The target was a YidB family protein from Alphaproteobacteria.

Target sequence: MGIFDGLVGNVLAALQGQQGEGVQPDALGQALNGALANTQFGSLEGVLSQLQSSGLGAQVASWLGQGNNLPISADQLREALGNEELQKLGTQLGIPMDQVSDILAKVLPPTVDQLSPNGTLAPPAGPTPG

Starting antibody Fv, with VH and VL each numbered sequentially: VH: QVQLVQSGAEVKKPGASVKVSCKGSGYTYDFEITHWVRQAPGQRLEWIGEIILQGEVPKYNQKFKGRVTLTVDISASTAYMELSSLRSEDTAVYYCARFSYSLKTGISEEIWGQGTLVTVSS VL: DVVMTQSPLSLPVTPGEPASISCRSSQSIPPRNPNKGVNWYLQKPGQSPQLLIYGISNRYSGVPDRFSGSGSGTDFTLKISRVEAEDVGVYYCMQGFQDPRTFGQGTKVEIK

Modelled complex:
């Protein structure tokens, strides 16, 4: 059993109850980025970009922003990412193909919520103060 | 210098509606979220809700029980908050704030409007 | 709802002296996503709120380094190492962890 399977289990358990401790989504995010490198998306950021261009930008924005996350369905993921890429991801992560989109639908929002693309969000430099 | 520009002060009677606009300079980020916050006299800031430009999906503070409607006109770079069935306790300064995020750079930004005073009196 | 409780509510200060504002949340707030953490805002007289600190301890762009944030769990602090005259106004903490987003009562900082 790979380290990823244990991390997925921990994240799924946390989704049933309290947030905060006992969940290590940064390791899951790193494992997802590693597996995504072998897909056409290249990274978690690439997946988020694909979701946005597929009409799921509201979901992505809620994961990156404040407050509660909007959910995403397995069907939405399948339509946006495609079966071929989901098969590659499932192989890289050690997840059975028939479970890939279901598992991603559950773990992707909290993983992005806990980890911004590139590990942290920094506020922009912003418009130059006048 | 960048600031969101809100519509001017309004005086309304109880039972009426008000629609406040919030205009920015074009949407140049991948994700744009406009938040609405109000401040009644002598009170703390209170979050009303937000609208996410992509998909125009609003989220509301349940306290407002469907009296608030948030919309966006993307071509005009303008967000709107409409509050109906006004009561005297709705007298407040209403602010918009925009959170923007670039997937490419990881840069985010928070910009506030100047506020709009809405006075509800008979 | 997560309740944010600030202390003190009024803080008279002498310029050049340090100041400290406390904020306590009714629920533990995890520190990992800056956008879902605790923010500090300053509302100067007659102005809209402006972001000072996001994600507990991160200074927003353009904010002087005399402002710092800290805390974990339910206890959060904003510090001003040397108060300046332009620092007067009302300071608010806000939690962005859960909906509805909620603010503290505010701390009015003024020159004594």

All structures and binding effects here are model predictions, and experiments might show something different.

## Candidate 1: VL Arg32Ala and Asn33Arg

Two neighbors in CDR-L1 changed together. VL Arg32 had only grazed target Asp26 and Gln114, while VL Asn33 had rested against target Asp113 and hydrogen-bonded to its backbone.

Predicted affinity rose, and this candidate became the template, the design on which further replacements were made. VL Ala32 barely reached the target, but VL Arg33 formed a salt bridge with target Asp113. Pairing opposite charges probably helped, although neither replacement was tested alone.

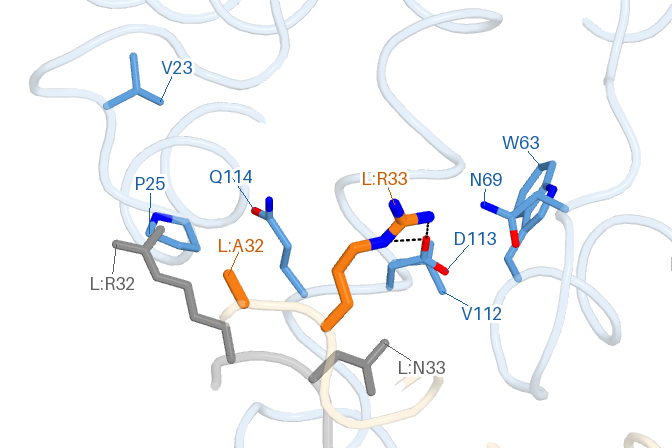
VL Arg32Ala and Asn33Arg near target Asp113 and Gln114, with old side chains gray, new ones orange and target residues blue. The close-ups each come from a single predicted structure, whose polar contacts are dashed; the text counts only contacts that most of the models share.

## Candidate 2: VH Tyr101Ile and Leu103Trp

In CDR-H3, VH Tyr101 had leaned on target Leu64, and VH Leu103 on target Leu48 and Ser49.

The pair ranked lower than the template and was dropped. VH Ile101 still touched target Leu64, and the tryptophan spread across more of the helical surface, hydrogen-bonding to target Gln52. Elsewhere, however, contacts with target Gly57 and Asn68 were lost. Accommodating the bulky ring may have disturbed the surrounding fit.

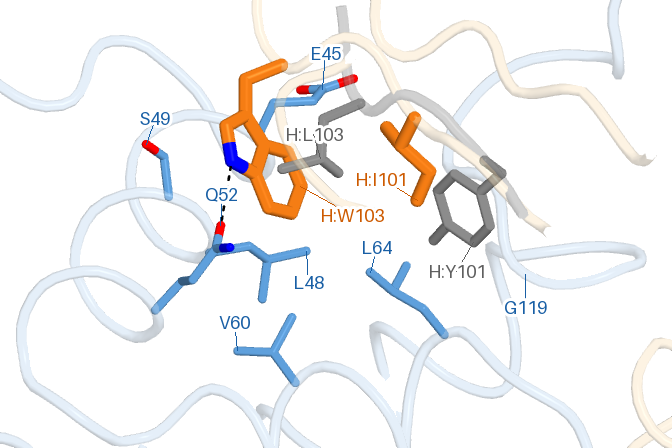
VH Tyr101Ile and Leu103Trp beside target Leu48, Ser49, Gln52 and Leu64.

## Candidate 3: VL Arg101Leu

VL Arg101, in CDR-L3, had lain against target Gln66 and donated a hydrogen bond to its backbone.

Leucine was computed to be favorable and joined the template. It kept the packing without the hydrogen bond, and VH Phe99 gained contact with target Gly65. A compact nonpolar side chain may suit this spot because it avoids the cost of stripping water from a charged group.

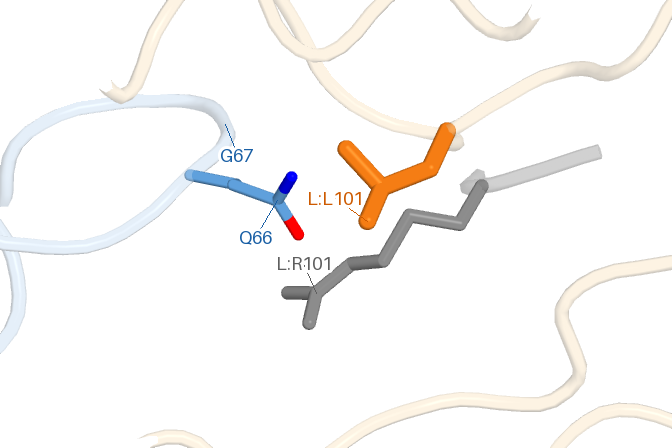
VL Arg101Leu next to target Gln66 and Gly67.

## Candidate 4: VL Tyr54Ile

The framework residue VL Tyr54 had made only glancing contact with target Pro117 and Asn118.

Predicted affinity held steady, so the template kept its tyrosine. Isoleucine settled against target Asn118, and VL Asn35 picked up contacts with target Trp63 and Asp113. These additions brought no apparent benefit, suggesting that little depended on this peripheral position.

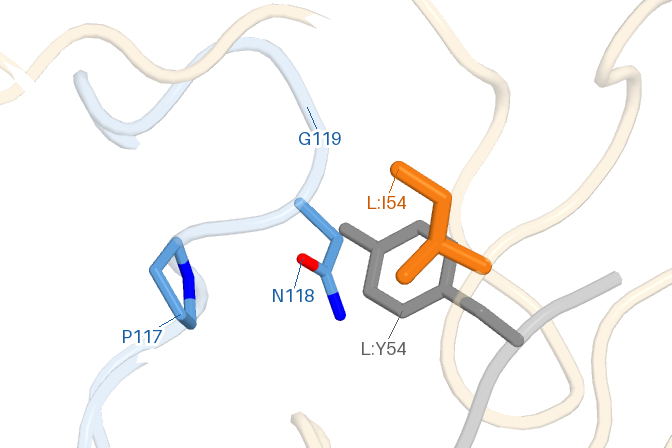
VL Tyr54Ile alongside target Pro117, Asn118 and Gly119.

## Candidate 5: VL Arg33Asn and Gln98Lys

VL Arg33, the salt-bridge partner of target Asp113, reverted to asparagine. The other replacement removed VL Gln98, which had skimmed target Gly67 and Asn68.

The result was a poorer predicted binder and was set aside. VL Asn33 hydrogen-bonded to the backbones of target Trp63 and Asp113, while VL Lys98 stayed marginal. Losing the charge pair is the likeliest explanation, consistent with candidate 1, though the lysine may have contributed.

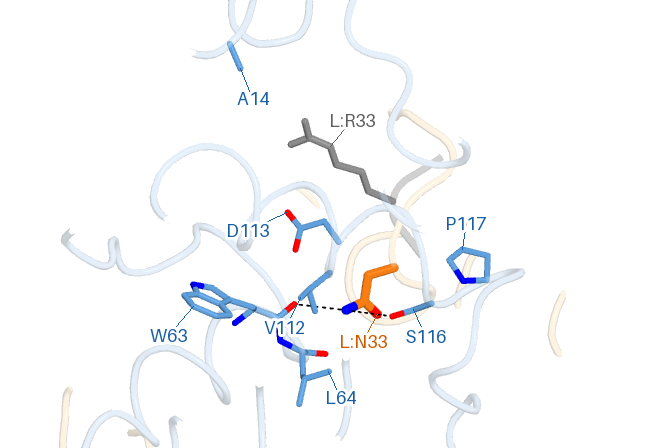
VL Arg33Asn near target Trp63 and Asp113.

## Candidate 6: VH Asp30Leu and VL Arg33Tyr

VH Asp30, in CDR-H1, had used its backbone to hydrogen-bond to target Gln52. VL Arg33 had been paired with target Asp113.

Predicted affinity fell, and neither replacement was kept. VH Leu30 scarcely reached target Gln52, and VL Tyr33 touched target Asp113 but could not complement its charge. Removing the arginine again coincided with a decline, although the leucine's share remained unknown.

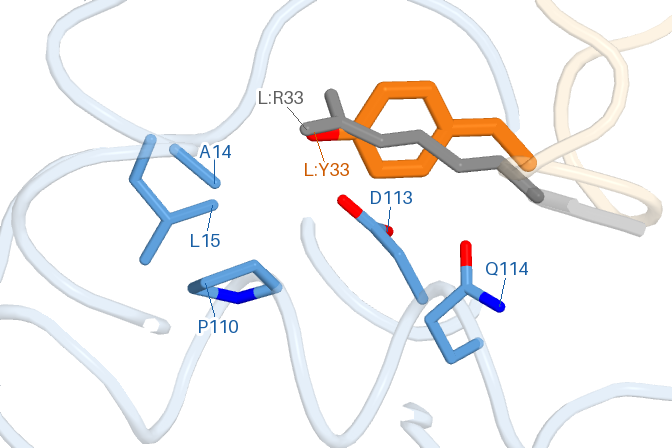
VL Arg33Tyr beside target Pro110, Asp113 and Gln114.

## Candidate 7: VL Tyr60Phe and Phe97Leu

VL Tyr60, in CDR-L2, had rested on Gly126 and Pro127 near the target's C-terminus. VL Phe97 had lightly brushed target Gly67 and Asn68.

The pair was predicted to be tolerated, with no gain to carry forward. The binding pose shifted, VL Phe60 made no lasting contact, and VL Leu97 remained peripheral. Either the contact with the target's tail mattered little, or new CDR-L1 contacts with target Trp63, Asp113 and Gln114 compensated.

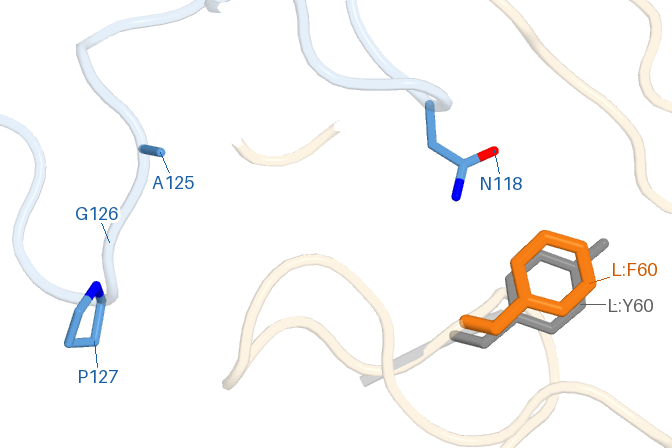
VL Tyr60Phe with target Ala125, Gly126 and Pro127.

## Candidate 8: VH Asp30Pro and VL Tyr60Asn

These replacements revisited VH Asp30, with its backbone bond to target Gln52, and VL Tyr60, which had met target Gly126 and Pro127.

This candidate ranked far lower and was discarded. VH Pro30 kept the bond, but VL Asn60 lost the tail. The pose moved, and VH contacts with target Ser49, Ala58 and Gly65 disappeared. Since candidate 7 had lost the tail without penalty, proline's rigid backbone is a plausible cause, though it was not isolated.

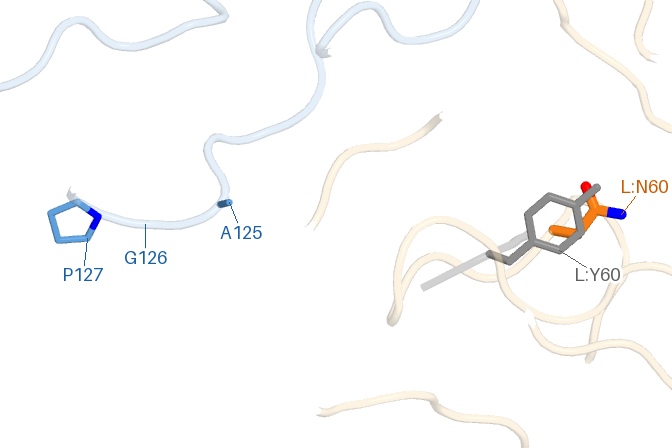
VL Tyr60Asn near target Ala125, Gly126 and Pro127.

## Candidate 9: VH Tyr29Ile and VL Tyr54Lys

VH Tyr29 had lacked a stable target partner, and VL Tyr54 had just reached target Pro117 and Asn118.

The ranking hardly changed, and the template stood. In a shifted pose, the backbone of VH Ile29 hydrogen-bonded to target Gln52, while VL Lys54 found no consistent partner. CDR-L1 also gained contacts, but these do not explain the flat outcome.

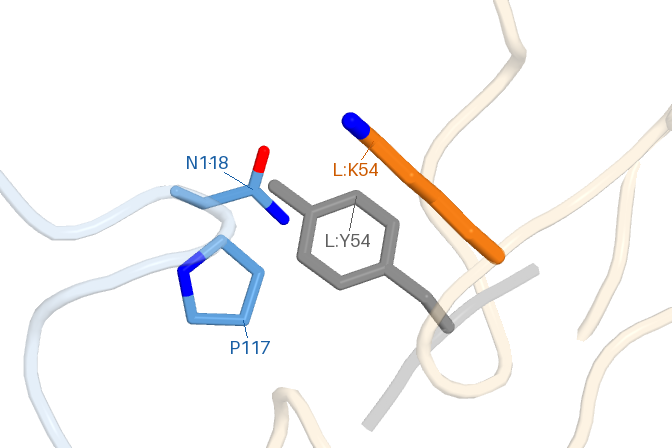
VL Tyr54Lys with target Pro117 and Asn118.

## Candidate 10: VH Pro58Thr and VL Ala32His

VH Pro58, in CDR-H2, had made no persistent contact with the target. VL Ala32 by now sat against target Pro25.

Together the replacements were predicted to be advantageous, and both entered the template. VH Thr58 also stayed off the target, and VL His32 kept the same partner. The histidine ring might cover target Pro25 better than a methyl group, or threonine might relax CDR-H2, but the contacts do not settle the matter.

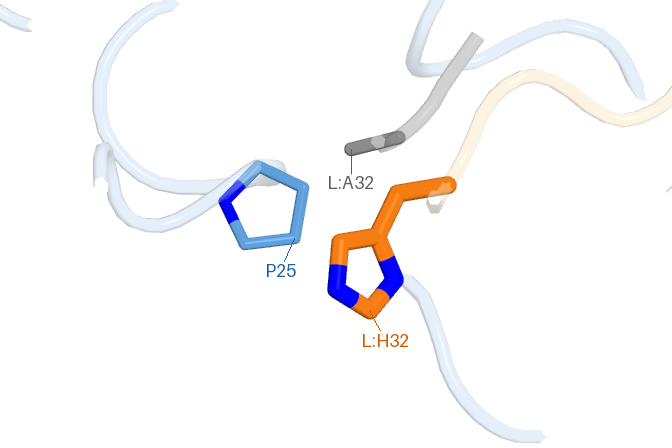
VL Ala32His beside target Pro25.

## Candidate 11: VH Asp30Gly and Ser108Phe

VH Asp30 had retained its backbone bond to target Gln52, while VH Ser108, in CDR-H3, had only grazed target Pro117.

Predicted affinity stayed about level, and the pair was not adopted. Glycine lost the bond, and phenylalanine packed against target Pro117. The effects may have cancelled, or both may have been small.

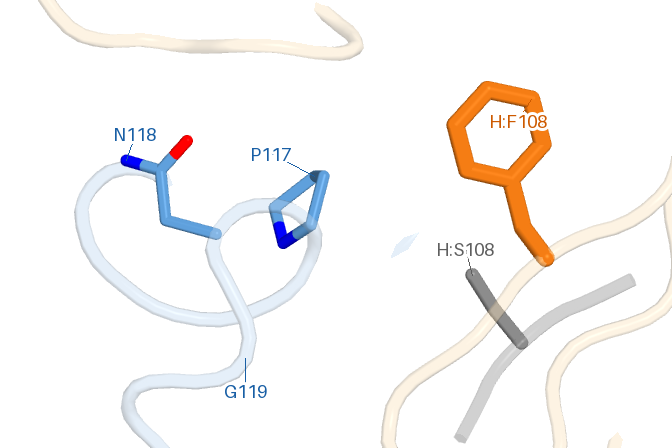
VH Ser108Phe near target Pro117, Asn118 and Gly119.

## Candidate 12: VH Gly106Gln and Ser108Thr

Both CDR-H3 residues had sat at the fringe of the interface, VH Gly106 near target Pro117 and Asn118, and VH Ser108 near that same proline.

The combination was computed to be neutral, leaving the template unchanged. VH Gln106 hydrogen-bonded to target Glu45, while VH Thr108 had no regular partner. Hydrogen bonds at an interface's edge often just replace bonds to water, which may be why this one added little.

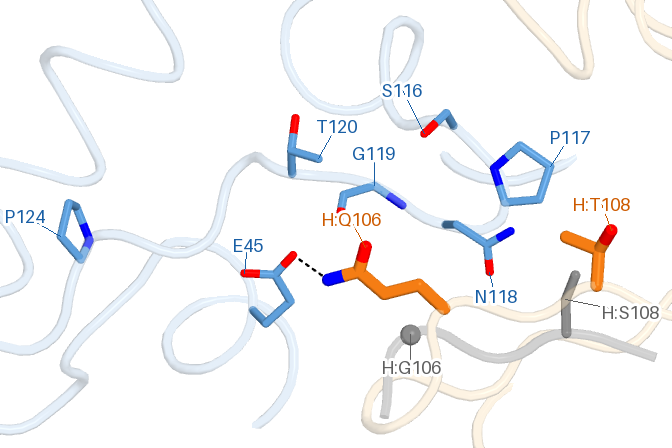
VH Gly106Gln and Ser108Thr with target Glu45, Pro117 and Asn118.

## Candidate 13: VL Met94Glu and Asp99Glu

In CDR-L3, VL Met94 had barely met target Gln66. VL Asp99 had held target Asn68 through packing and hydrogen bonds involving both residues' backbones.

This candidate ranked alongside the template and was not retained. VL Glu94 remained marginal, while VL Glu99 preserved the bonds and also touched target Gly67. The longer acidic side chain apparently did much the same job as the shorter one.

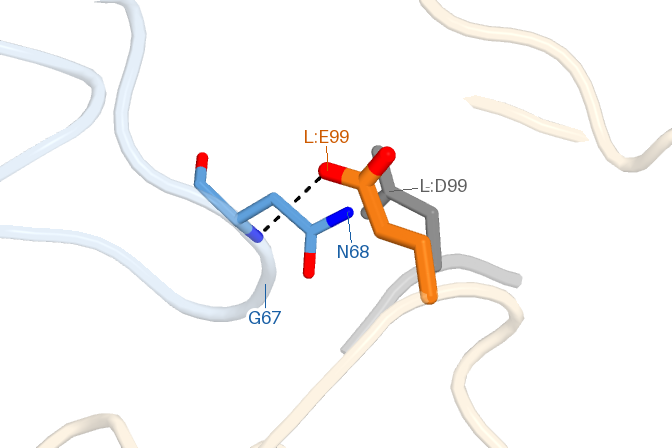
VL Asp99Glu next to target Gly67 and Asn68.

## Candidate 14: VL Asn35Asp and Gly96Pro

VL Asn35 had hydrogen-bonded to the backbone of target Leu64 and lain against target Gly65. VL Gly96 had shared a backbone-to-backbone bond with target Gly67.

The pair was predicted to be damaging and was dropped. VL Pro96 kept its bond, but the pose shifted, VL Asp35 moved to target Gln114 and Pro117, and VL Arg33 lost its packing against target Asp113. Aspartate lacks asparagine's side-chain hydrogen-bond donor, which may have released the target backbone. Proline could also have strained CDR-L3.

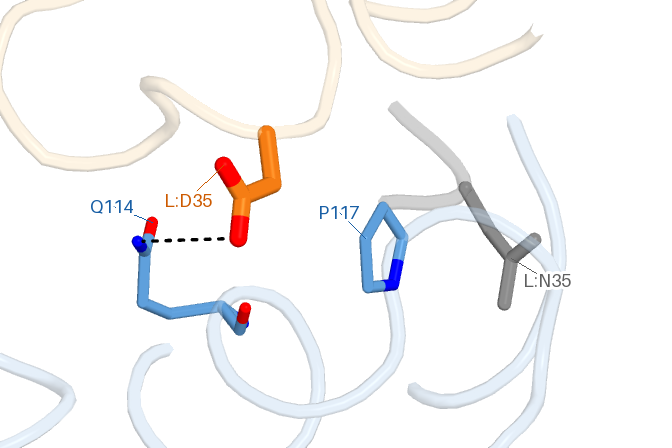
VL Asn35Asp near target Gln114 and Pro117, with the old binder laid onto the new pose.

## Candidate 15: VL Tyr54Asn

In the current template, VL Tyr54 had no sustained contact with the target.

Asparagine gave an equivalent predicted binder, so tyrosine stayed. The new side chain did not engage the target either. Together with the isoleucine and lysine candidates, this suggested a position largely indifferent to side-chain chemistry.

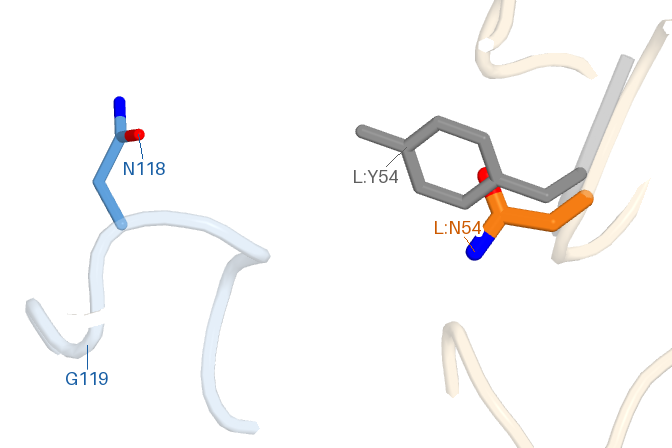
VL Tyr54Asn with target Asn118 and Gly119.

## Candidate 16: VH Gln54Glu

VH Gln54, in CDR-H2, had rested against target Gly57.

Predicted affinity was essentially unchanged, and the replacement was not taken up. Glutamate kept that contact and added a hydrogen bond to target Gln52. Its similar shape probably preserved the fit, while the cost of partly burying a charge may have offset the new bond.

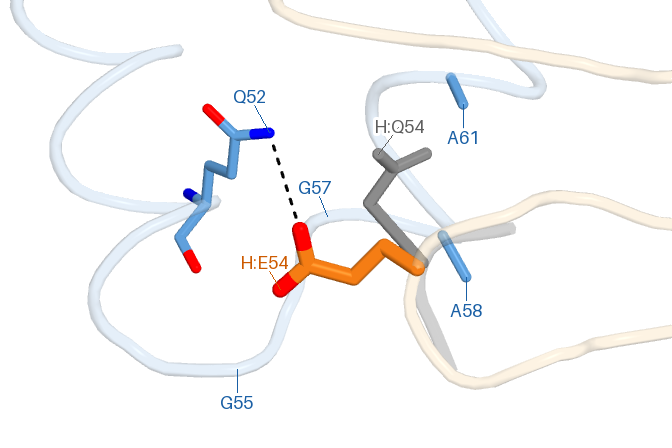
VH Gln54Glu beside target Gln52 and Gly57.

## What the predictions favor

The best design was candidate 10, a far better predicted binder than the start. It carried VH Pro58Thr and VL Arg32His, Asn33Arg and Arg101Leu.

Final sequence: VH: QVQLVQSGAEVKKPGASVKVSCKGSGYTYDFEITHWVRQAPGQRLEWIGEIILQGEVTKYNQKFKGRVTLTVDISASTAYMELSSLRSEDTAVYYCARFSYSLKTGISEEIWGQGTLVTVSS VL: DVVMTQSPLSLPVTPGEPASISCRSSQSIPPHRPNKGVNWYLQKPGQSPQLLIYGISNRYSGVPDRFSGSGSGTDFTLKISRVEAEDVGVYYCMQGFQDPLTFGQGTKVEIK

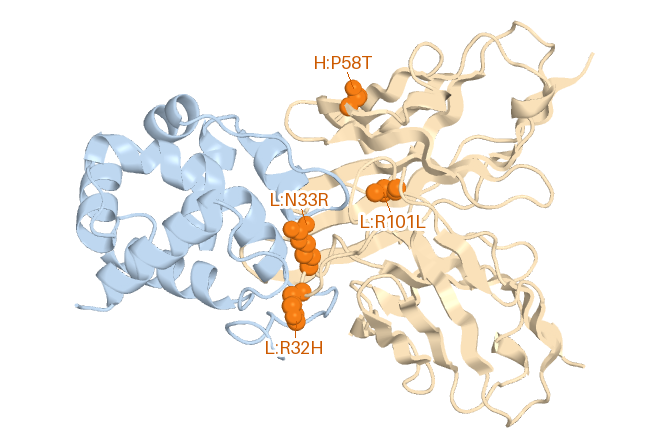
The final complex, with the target pale blue, the binder pale orange and side chains that differ from the start as orange spheres.

On the target's helices, the predictions favor hydrophobic packing. VH Phe31 covered a patch including target Val60, Ala61 and Leu64, VH Phe99 and Tyr101 joined it at that leucine, and VH Leu103 met target Leu48 and Ser49.

The target stretch from Ser62 to Asn69 calls for hydrogen-bond partners, mostly for its backbone. VL Asn35, Lys36, Gly96 and Asp99 supplied them, along with VH Lys59, and glutamate was tolerated at VL 99. Beside target Gln66, however, the predictions prefer nonpolar leucine to arginine at VL 101.

Positive charge appears favored near target Asp113. Both candidates that removed VL Arg33 ranked lower, although in the final model it only packed there and VL Lys36 made the salt bridge. Histidine at VL 32, against target Pro25, and threonine at VH 58 are supported only as a pair.

The paired replacements suggest avoiding proline at VH 30 or VL 96, aspartate at VL 35, and isoleucine at VH 101 with tryptophan at VH 103. Extra contacts at the rim generally left predicted affinity level, so the predictions favor preserving the central packing and backbone bonds over adding more at the edges.